Client: A cysteine between a tyrosine and a proline marks the site I'm interested in, on an archaeal TusA family sulfurtransferase. My binder is an antibody Fv.

The target sequence is: MPDRGEGFPRPTKTLDCIGLYCPEPVFRTREEISMVQVGQVLEVLADDPAFESDMRSWAKHSGHEVLSVEKVDGKFRFLIRRIM

The starting design is: VH: QVQLQQPGAELVKPGTSMKLSCKASGYTFTSHYMHWVKQRPGQGLEWIGMIYPDVGTAKYNENFKSKATLTVDKSSSTAYMQFSSLTSEDSAVYYCVRLYFDVLNLNVYFDYWGQGTTLTVSS VL: DIVLTQSPASLAVSLGQRATISCRASESVTSAGISLLHWYQQKPGQPPKLLIFRGSILQSGIPVRFSGSGSRTDFTLTINPVEADDVATYYCHQARSSPTTFGSGTKLEIK

The predicted pose of the binder on its target:
Amino acid sequence: MPDRGEGFPRPTKTLDCIGLYCPEPVFRTREEISMVQVGQVLEVLADDPAFESDMRSWAKHSGHEVLSVEKVDGKFRFLIRRIM
Amino acid sequence: QVQLQQPGAELVKPGTSMKLSCKASGYTFTSHYMHWVKQRPGQGLEWIGMIYPDVGTAKYNENFKSKATLTVDKSSSTAYMQFSSLTSEDSAVYYCVRLYFDVLNLNVYFDYWGQGTTLTVSS
Amino acid sequence: DIVLTQSPASLAVSLGQRATISCRASESVTSAGISLLHWYQQKPGQPPKLLIFRGSILQSGIPVRFSGSGSRTDFTLTINPVEADDVATYYCHQARSSPTTFGSGTKLEIK
């Protein structure tokens, strides 16, 4: 089946933060994003209700790019591109 | 200006249930986690759990999952902790405490504490 | 769970001298150079009050005679010089990992 060109690159790595709460998901994401190469994408899974707001604020300040956020049944899937 | 108001003392009998209140003022109630901490006389501090008032999601220390239920009433900016079936081991001071979180600097700590409710469970 | 072990459990210090309080964590509470280890002061009949956050940063309104140092698993609170107002119990607190935990406390007295 041809790809419809959804525009999101496949993540290089997945960080699973389900069950963790503030500040742990953000803290782990900061650590993990430094371990992928510039231009690569980190997928972060979380169910902390404060996580989306925290992550968007942090990514904006850090200059990293939030490519997508999906929320299903209280669980978030973030795709974040590392930017130098 | 931030205040967390708790009743000073409560005296109850074993086997009853009890709901402790924590009324918040001076900040946006829905923007901060509220935590609960237990301190038995002459002893240290034990974390009970937390609640995010915006959506009412709570997380618990495993040791308190069967003892405590955390809720909020957003319209009155009040957090509650309800006990199931009290015993003398529940006699303690109970604090509500606000979590401060600055995600950019990873400043995360308990910045404002209620004065505490002294709960005495006695037959 | 991260266990925070404080030592000593109590100490008595003369006015004007130095008090040193230790907190050791069972696992690192430091990540990427940021320590989620905090110090609180609790006077009798009062709730705890934040003194130092992130191991070494002094909270607004706290006297400079309080200081903190350490990283990863070993942290120190120093009070120098000790004043009468410092009679209290001191707790360390980690916010790195769930569940958040407190040290067992160190009671400071003036001798």

How do the two meet?

Consultant: Every structure and outcome here is computed rather than measured, so even a plausible effect on binding remains a prediction. Numbering runs sequentially along each chain, without an antibody scheme. Binder residues carry VH or VL, and unprefixed residues are the target's.

Your cysteine, Cys22, lies against VH Tyr33 and VH Phe101. CDR-H2 covers Tyr21, Pro49 and Ala50, while CDR-H3 reaches across the helices bearing Phe27 and Asp54. VL also meets Phe27 and makes polar contacts with Glu24 and Glu31.

Client: What happens in the first trial, VL I34R in CDR-L1?

Consultant: It underperforms the starting design in silico. The isoleucine grazes Phe27 and Arg30, whereas the arginine finds no stable partner. CDR-H3 gains backbone hydrogen bonds to Arg30, but placing another positive charge near that residue may cost more than they return.

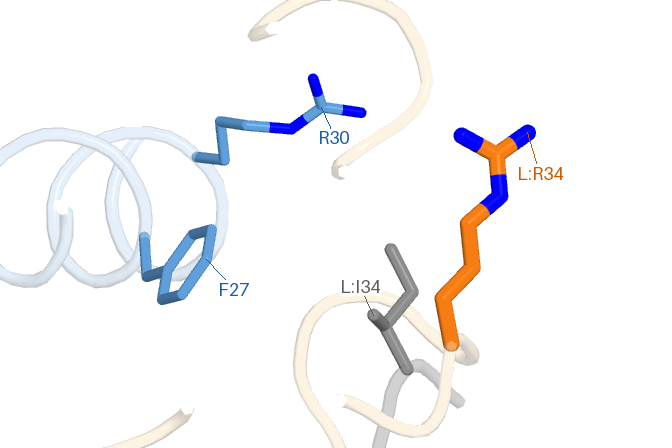
VL I34R near target Phe27 and Arg30, with the old side chain in gray, the new one in orange and target residues in blue. The close-ups each come from a single predicted structure, whose polar contacts are dashed; the text counts only contacts that most of the models share.

Client: And VH Y52R, in CDR-H2?

Consultant: That mutation is computed to be unfavorable. Tyrosine rests against Pro49 and Ala50, and arginine keeps only Ala50. VH Tyr33 also loses Ala50, and VH Val55 loses Pro49. A ring probably suits this small nonpolar patch better than a flexible, charged chain.

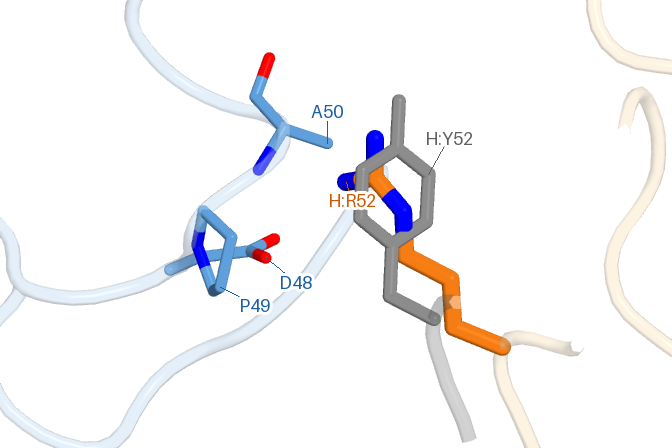
VH Y52R beside target Asp48, Pro49 and Ala50.

Client: How about VH Y33N/K59Q with VL S97G, across CDR-H1, H2 and L3?

Consultant: The set is computed to be neutral, so the starting design remains the current lead. VH Asn33 gives up tyrosine's hydrogen bond to Asp48 and most of its packing. VH Gln59 keeps Tyr21 but loses the salt bridge to Asp47, and VL position 97 still just brushes Glu24. VH Tyr52 may compensate, since it now hydrogen-bonds to Asp48 and the Cys22 backbone.

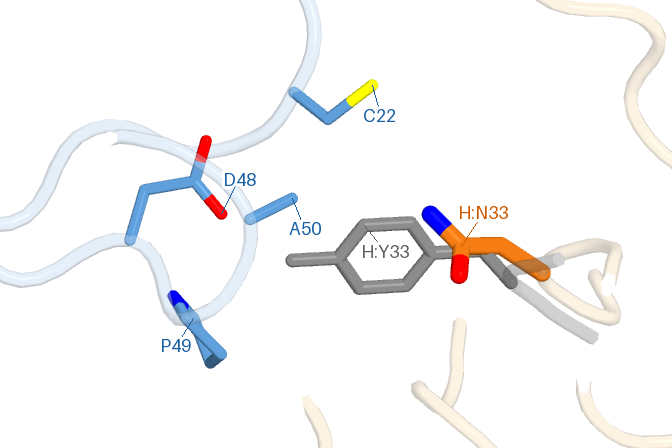
VH Y33N with target Cys22, Asp48, Pro49 and Ala50.

Client: What does VH Y52H do?

Consultant: It ties with the current lead in silico and isn't kept. Histidine holds on to Pro49, though not Ala50. Since arginine does the reverse and fares worse, a ring against the proline seems to be what matters.

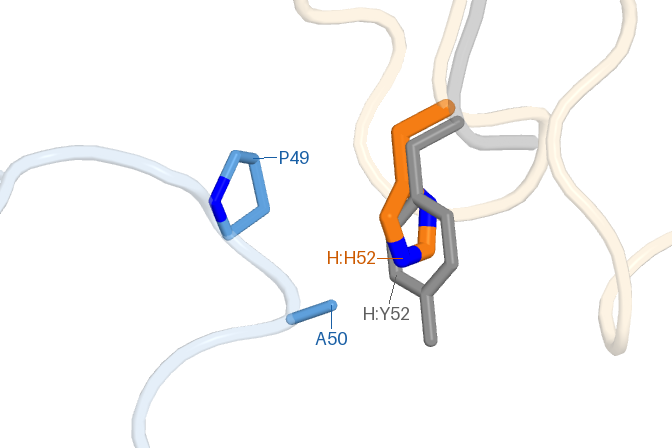
VH Y52H next to target Pro49 and Ala50.

Client: What about VH F101L/V103L in CDR-H3, together with VL S98R in CDR-L3?

Consultant: This trial underperforms badly in silico. Beforehand, VH Phe101 and VH Val103 cover Cys22, Pro23, Val26 and Asp54, while VL Ser98 engages Tyr21 and Glu24. Afterward the complex can't be modelled reliably, so there are no new contacts to interpret and no single mutation to blame.

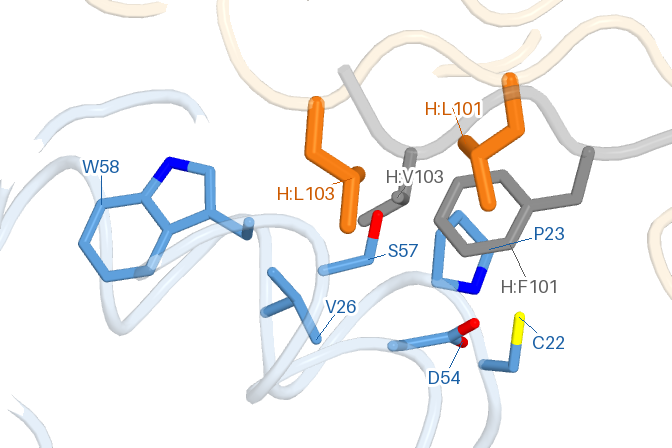
VH F101L/V103L among target Cys22, Pro23, Val26 and Asp54.

Client: And VL A32L, in CDR-L1?

Consultant: It outperforms the starting design in silico and becomes the current lead. Alanine makes no lasting contact, but leucine reaches Arg30 and Glu31, plausibly lying along the nonpolar stems of those charged side chains. Elsewhere, VH Val103 gains a backbone hydrogen bond to Arg30, and VH Leu104 meets Trp58.

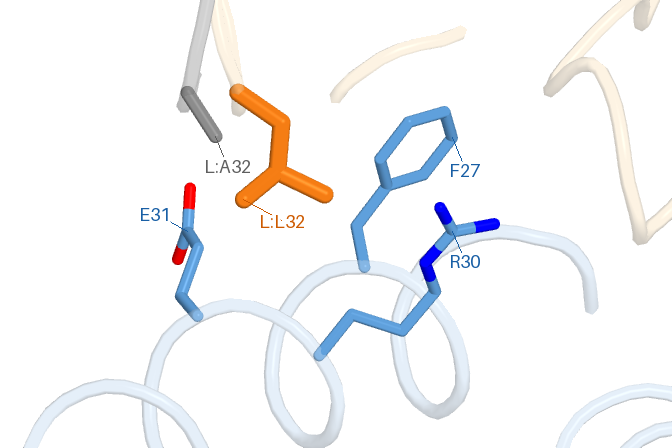
VL A32L beside target Phe27, Arg30 and Glu31.

Client: How does VH L104I in CDR-H3 compare?

Consultant: The computed result is essentially unchanged, and leucine stays. Both isomers touch Trp58 and His61 and make a backbone hydrogen bond to Arg30, so moving the branch point appears to matter little in this setting.

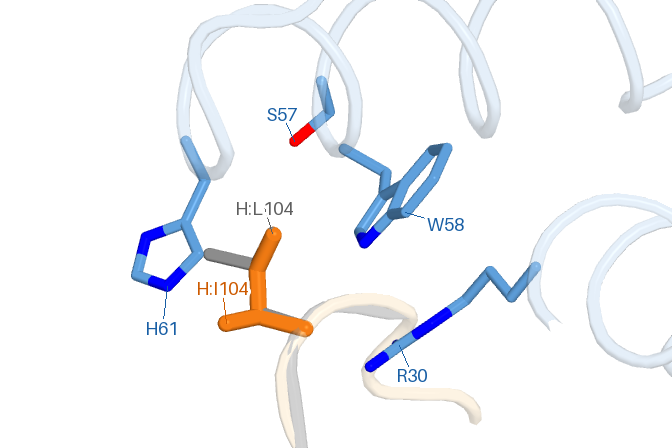
VH L104I with target Arg30, Trp58 and His61.

Client: What comes of VH Y33F/Y52E plus VL S98L?

Consultant: The combination is computed to be strongly unfavorable, and no trustworthy binding arrangement emerges. It removes the hydroxyls through which VH Tyr33 and VL Ser98 can bond to Asp48 and Glu24, and replaces the ring on Pro49 with an acid near Asp48. Any of these could contribute.

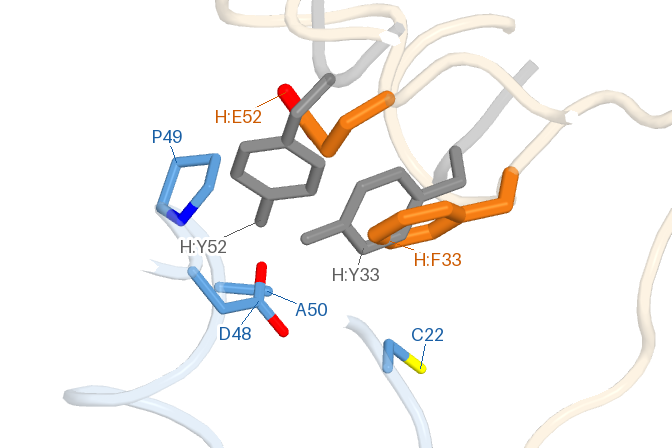
VH Y33F/Y52E near target Cys22, Asp48, Pro49 and Ala50.

Client: And VH Y33E alone?

Consultant: In silico, it underperforms the current lead. Glutamate still touches Cys22 but loses Ala50 and the hydrogen bond to Asp48. VH Tyr52 picks up that bond, as it does in the neutral trial containing VH Y33N, so repulsion between the glutamate and Asp48 may be the additional problem.

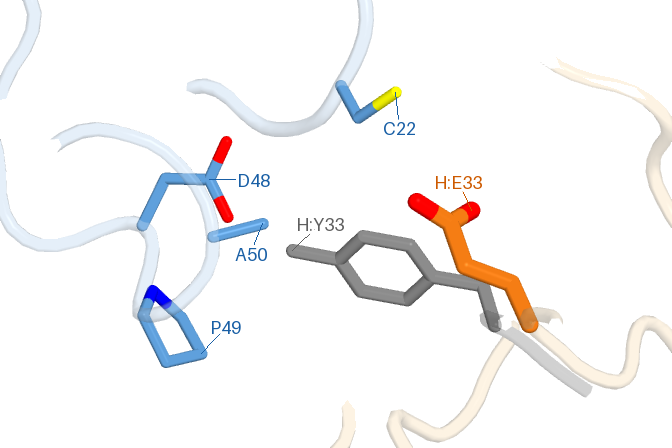
VH Y33E with target Cys22, Asp48 and Ala50.

Client: What about VH L99N, at the base of CDR-H3?

Consultant: It is computed to be unfavorable. Either residue only skims Cys22, so the target contacts don't explain the difference.

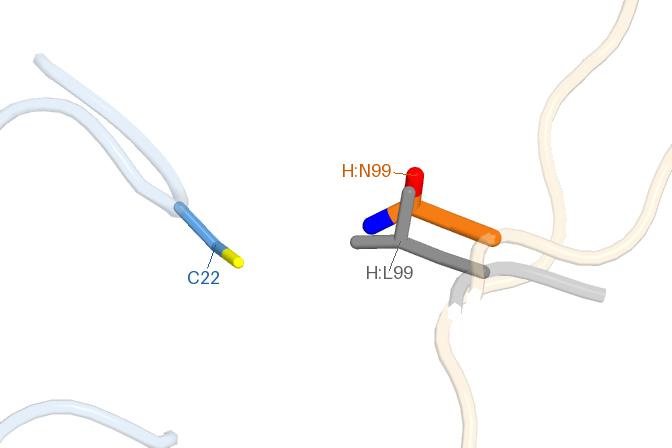
VH L99N near target Cys22.

Client: How does VL S97L in CDR-L3 fare?

Consultant: It comes out level in silico and isn't carried forward. Leucine settles against Glu24, which serine hardly reaches. VL Leu32 also gains Phe27, and VL Arg96 is no longer close to the like-charged Arg28. These apparent gains don't add up to better predicted binding.

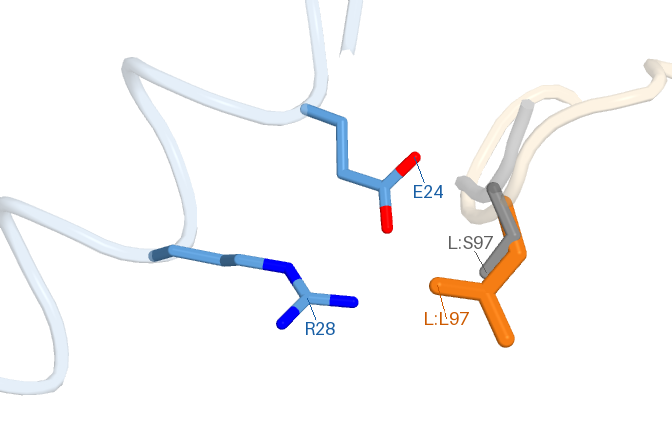
VL S97L beside target Glu24 and Arg28.

Client: Suppose VH L106P/V108L in CDR-H3 is combined with VL L32G?

Consultant: That design underperforms by a wide margin in silico. VH position 106 still meets Phe27 and Arg30, and VH position 108 still meets Pro23, but VL Gly32 loses the packing on Arg30 and Glu31. Other CDR-H3 contacts shuffle, and VL Ser98 drops a hydrogen bond to Glu24. Removing the useful VL leucine probably hurts, and proline may strain the loop, though the trial doesn't separate these effects.

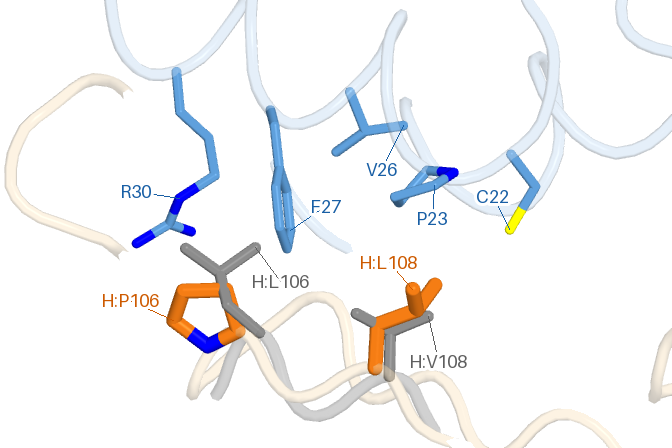
VH L106P/V108L with target Pro23, Phe27 and Arg30.

Client: And VL P99Y, in CDR-L3?

Consultant: This mutation is computed to be favorable, and it joins VL A32L in the current lead. Proline lightly touches Tyr21, tyrosine has no persistent target contact, and framework residue VH Trp47 loses its contact with Tyr21. None of that explains the gain. Replacing a rigid proline might let the loop settle differently, but that is conjecture.

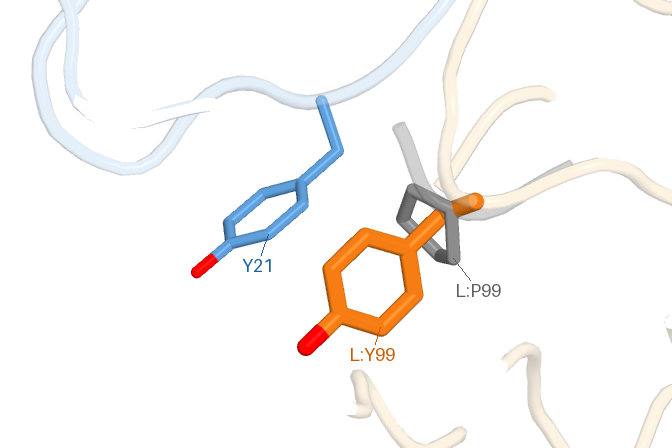
VL P99Y near target Tyr21.

Client: What is the result of VH V55T/V103K/L104I, spanning CDR-H2 and H3?

Consultant: It outperforms the current lead in silico, and all three mutations are carried forward. VH Lys103 gives up valine's Val26 contact and backbone bond to Arg30, but forms a salt bridge with Asp54 and lies along Ser57 and Trp58. VH Thr55 keeps Pro49, while VH Ile104 retains only His61. VH Phe101 and VH Val108 both gain Phe27. Lysine's long stem and charged tip look well matched to this helix, although its contribution isn't isolated.

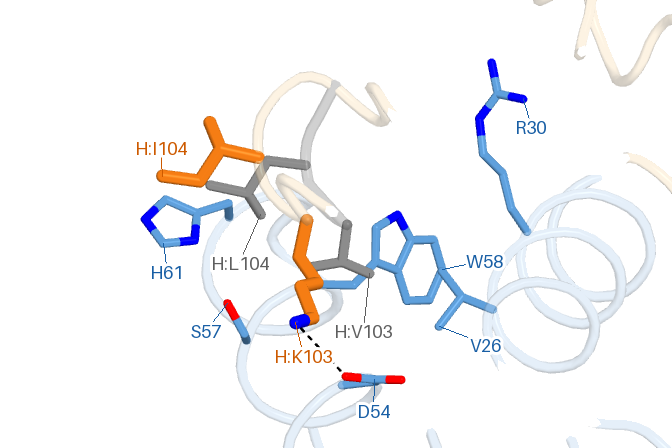
VH V103K/L104I among target Arg30, Asp54, Ser57, Trp58 and His61.

Client: What if VH I104L then restores the leucine?

Consultant: The reversal is computed to be unfavorable. Both residues touch His61, and the visible loss is elsewhere, between VL Ile34 and Phe27. Because the two isomers tie in the earlier design, the preference for isoleucine seems to depend on its surroundings, perhaps the neighboring VH Lys103.

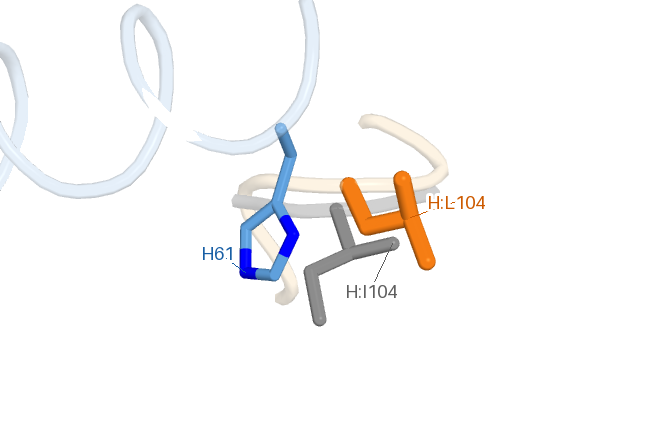
VH I104L next to target His61.

Client: How about VH Y33F with VL S98A/Y99D?

Consultant: Together they are computed to be highly unfavorable. VH Phe33 touches Tyr21, Cys22 and Ala50 but can't hydrogen-bond to Asp48. VL Ala98 stays against Tyr21 yet loses serine's bonds to Glu24 and the Tyr21 backbone. VL Asp99, like the tyrosine, has no stable target partner. CDR-H3 gains backbone bonds to Arg30 while shedding some packing on Phe27 and Trp58. The lost hydrogen bonds are a plausible cause, but no one mutation can be singled out.

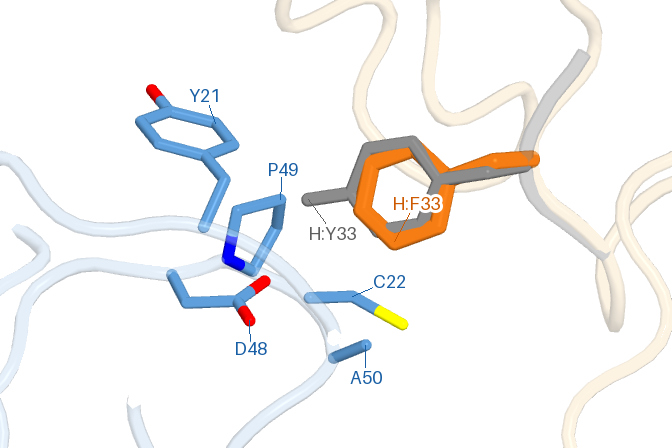
VH Y33F with target Tyr21, Cys22, Asp48 and Ala50.

Client: And VH L106I, in CDR-H3?

Consultant: Isoleucine underperforms leucine in silico here. It keeps Phe27 and Arg30 but no longer reaches Trp58. VH Phe101 also loses Phe27, VH Lys103 loses Ser57, and VL Ser31 loses its backbone bond to Arg30. Branching closer to the backbone may fit less well between the two helices.

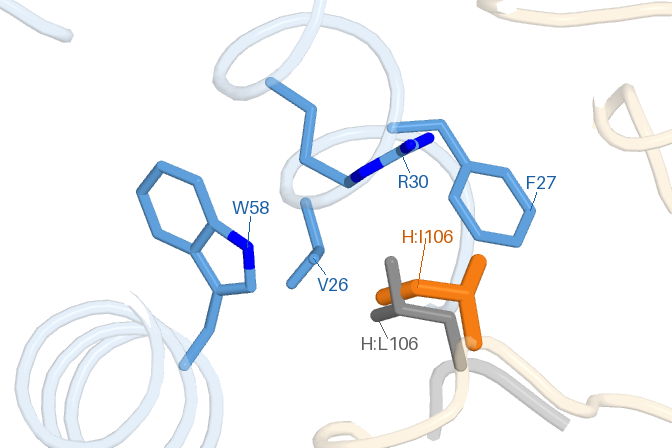
VH L106I among target Val26, Phe27, Arg30 and Trp58.

Client: What does VH Y33L give?

Consultant: It is computed to be unfavorable. Leucine preserves the Cys22 contact but offers Asp48 no hydrogen bond, and no neighbor takes that bond over, which may explain the decline. In addition, VH Lys103 loses Trp58, and VL Arg96 comes close to Arg28 again.

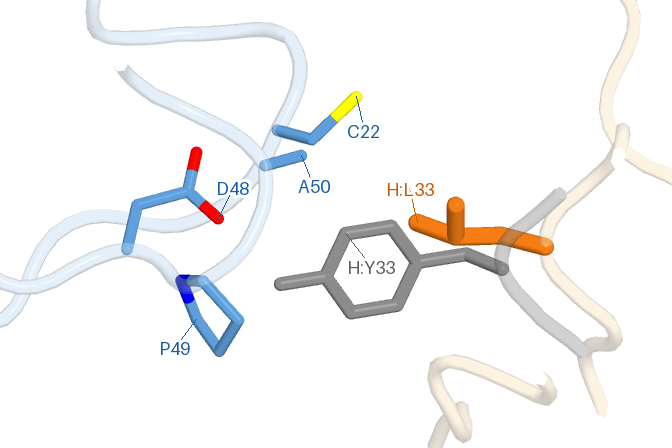
VH Y33L beside target Cys22, Asp48, Pro49 and Ala50.

Client: Which design is best overall?

Consultant: The one carrying VH V55T/V103K/L104I and VL A32L/P99Y. It far outperforms the starting design in silico, and its interface is predicted with confidence.

Its sequence is: VH: QVQLQQPGAELVKPGTSMKLSCKASGYTFTSHYMHWVKQRPGQGLEWIGMIYPDTGTAKYNENFKSKATLTVDKSSSTAYMQFSSLTSEDSAVYYCVRLYFDKINLNVYFDYWGQGTTLTVSS VL: DIVLTQSPASLAVSLGQRATISCRASESVTSLGISLLHWYQQKPGQPPKLLIFRGSILQSGIPVRFSGSGSRTDFTLTINPVEADDVATYYCHQARSSYTTFGSGTKLEIK

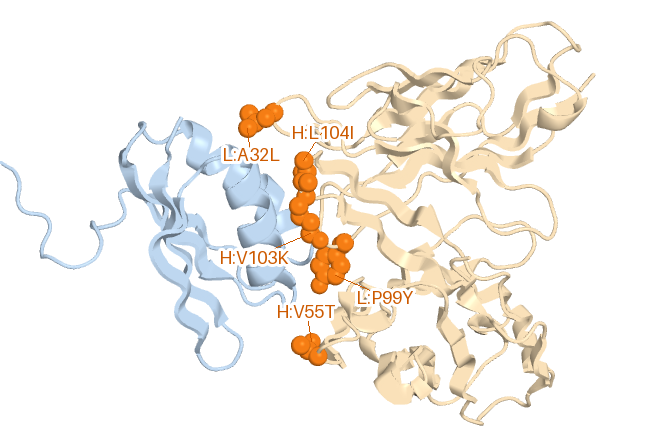
The whole final complex, with the target in pale blue, the binder in pale orange and side chains that differ from the start as orange spheres.

Client: So what does this target want from a binder?

Consultant: The predictions favor nonpolar cover over the helices, with polar partners for the surrounding acids. VH Phe101, VH Leu106 and VH Val108 gather around Phe27, joined by VL Ile34 and VL Leu36. Leucine at VL 32 extends that cover to Arg30 and Glu31. Shape matters too: the best design prefers isoleucine at VH 104, against His61, but leucine at VH 106, reaching Trp58.

Among the acids, Asp48 pairs with VH Tyr33, Asp54 with VH Lys103, Glu24 with VL Ser98, and Glu31 with VL Ser31 and VL Arg96. A ring at VH 52, either tyrosine or histidine, suits Pro49. Tyrosine at VL 99 and leucine at VH 99 are also preferred, for reasons the contacts don't reveal.

The predictions disfavor arginine at VL 34 or VH 52, an acid at VH 33, and leaving Asp48 without a hydrogen-bond partner. Every combination that replaces VL Ser98 fares far worse, so although that position is never changed alone, the modelled evidence favors keeping a small hydroxyl side chain beside Tyr21 and Glu24.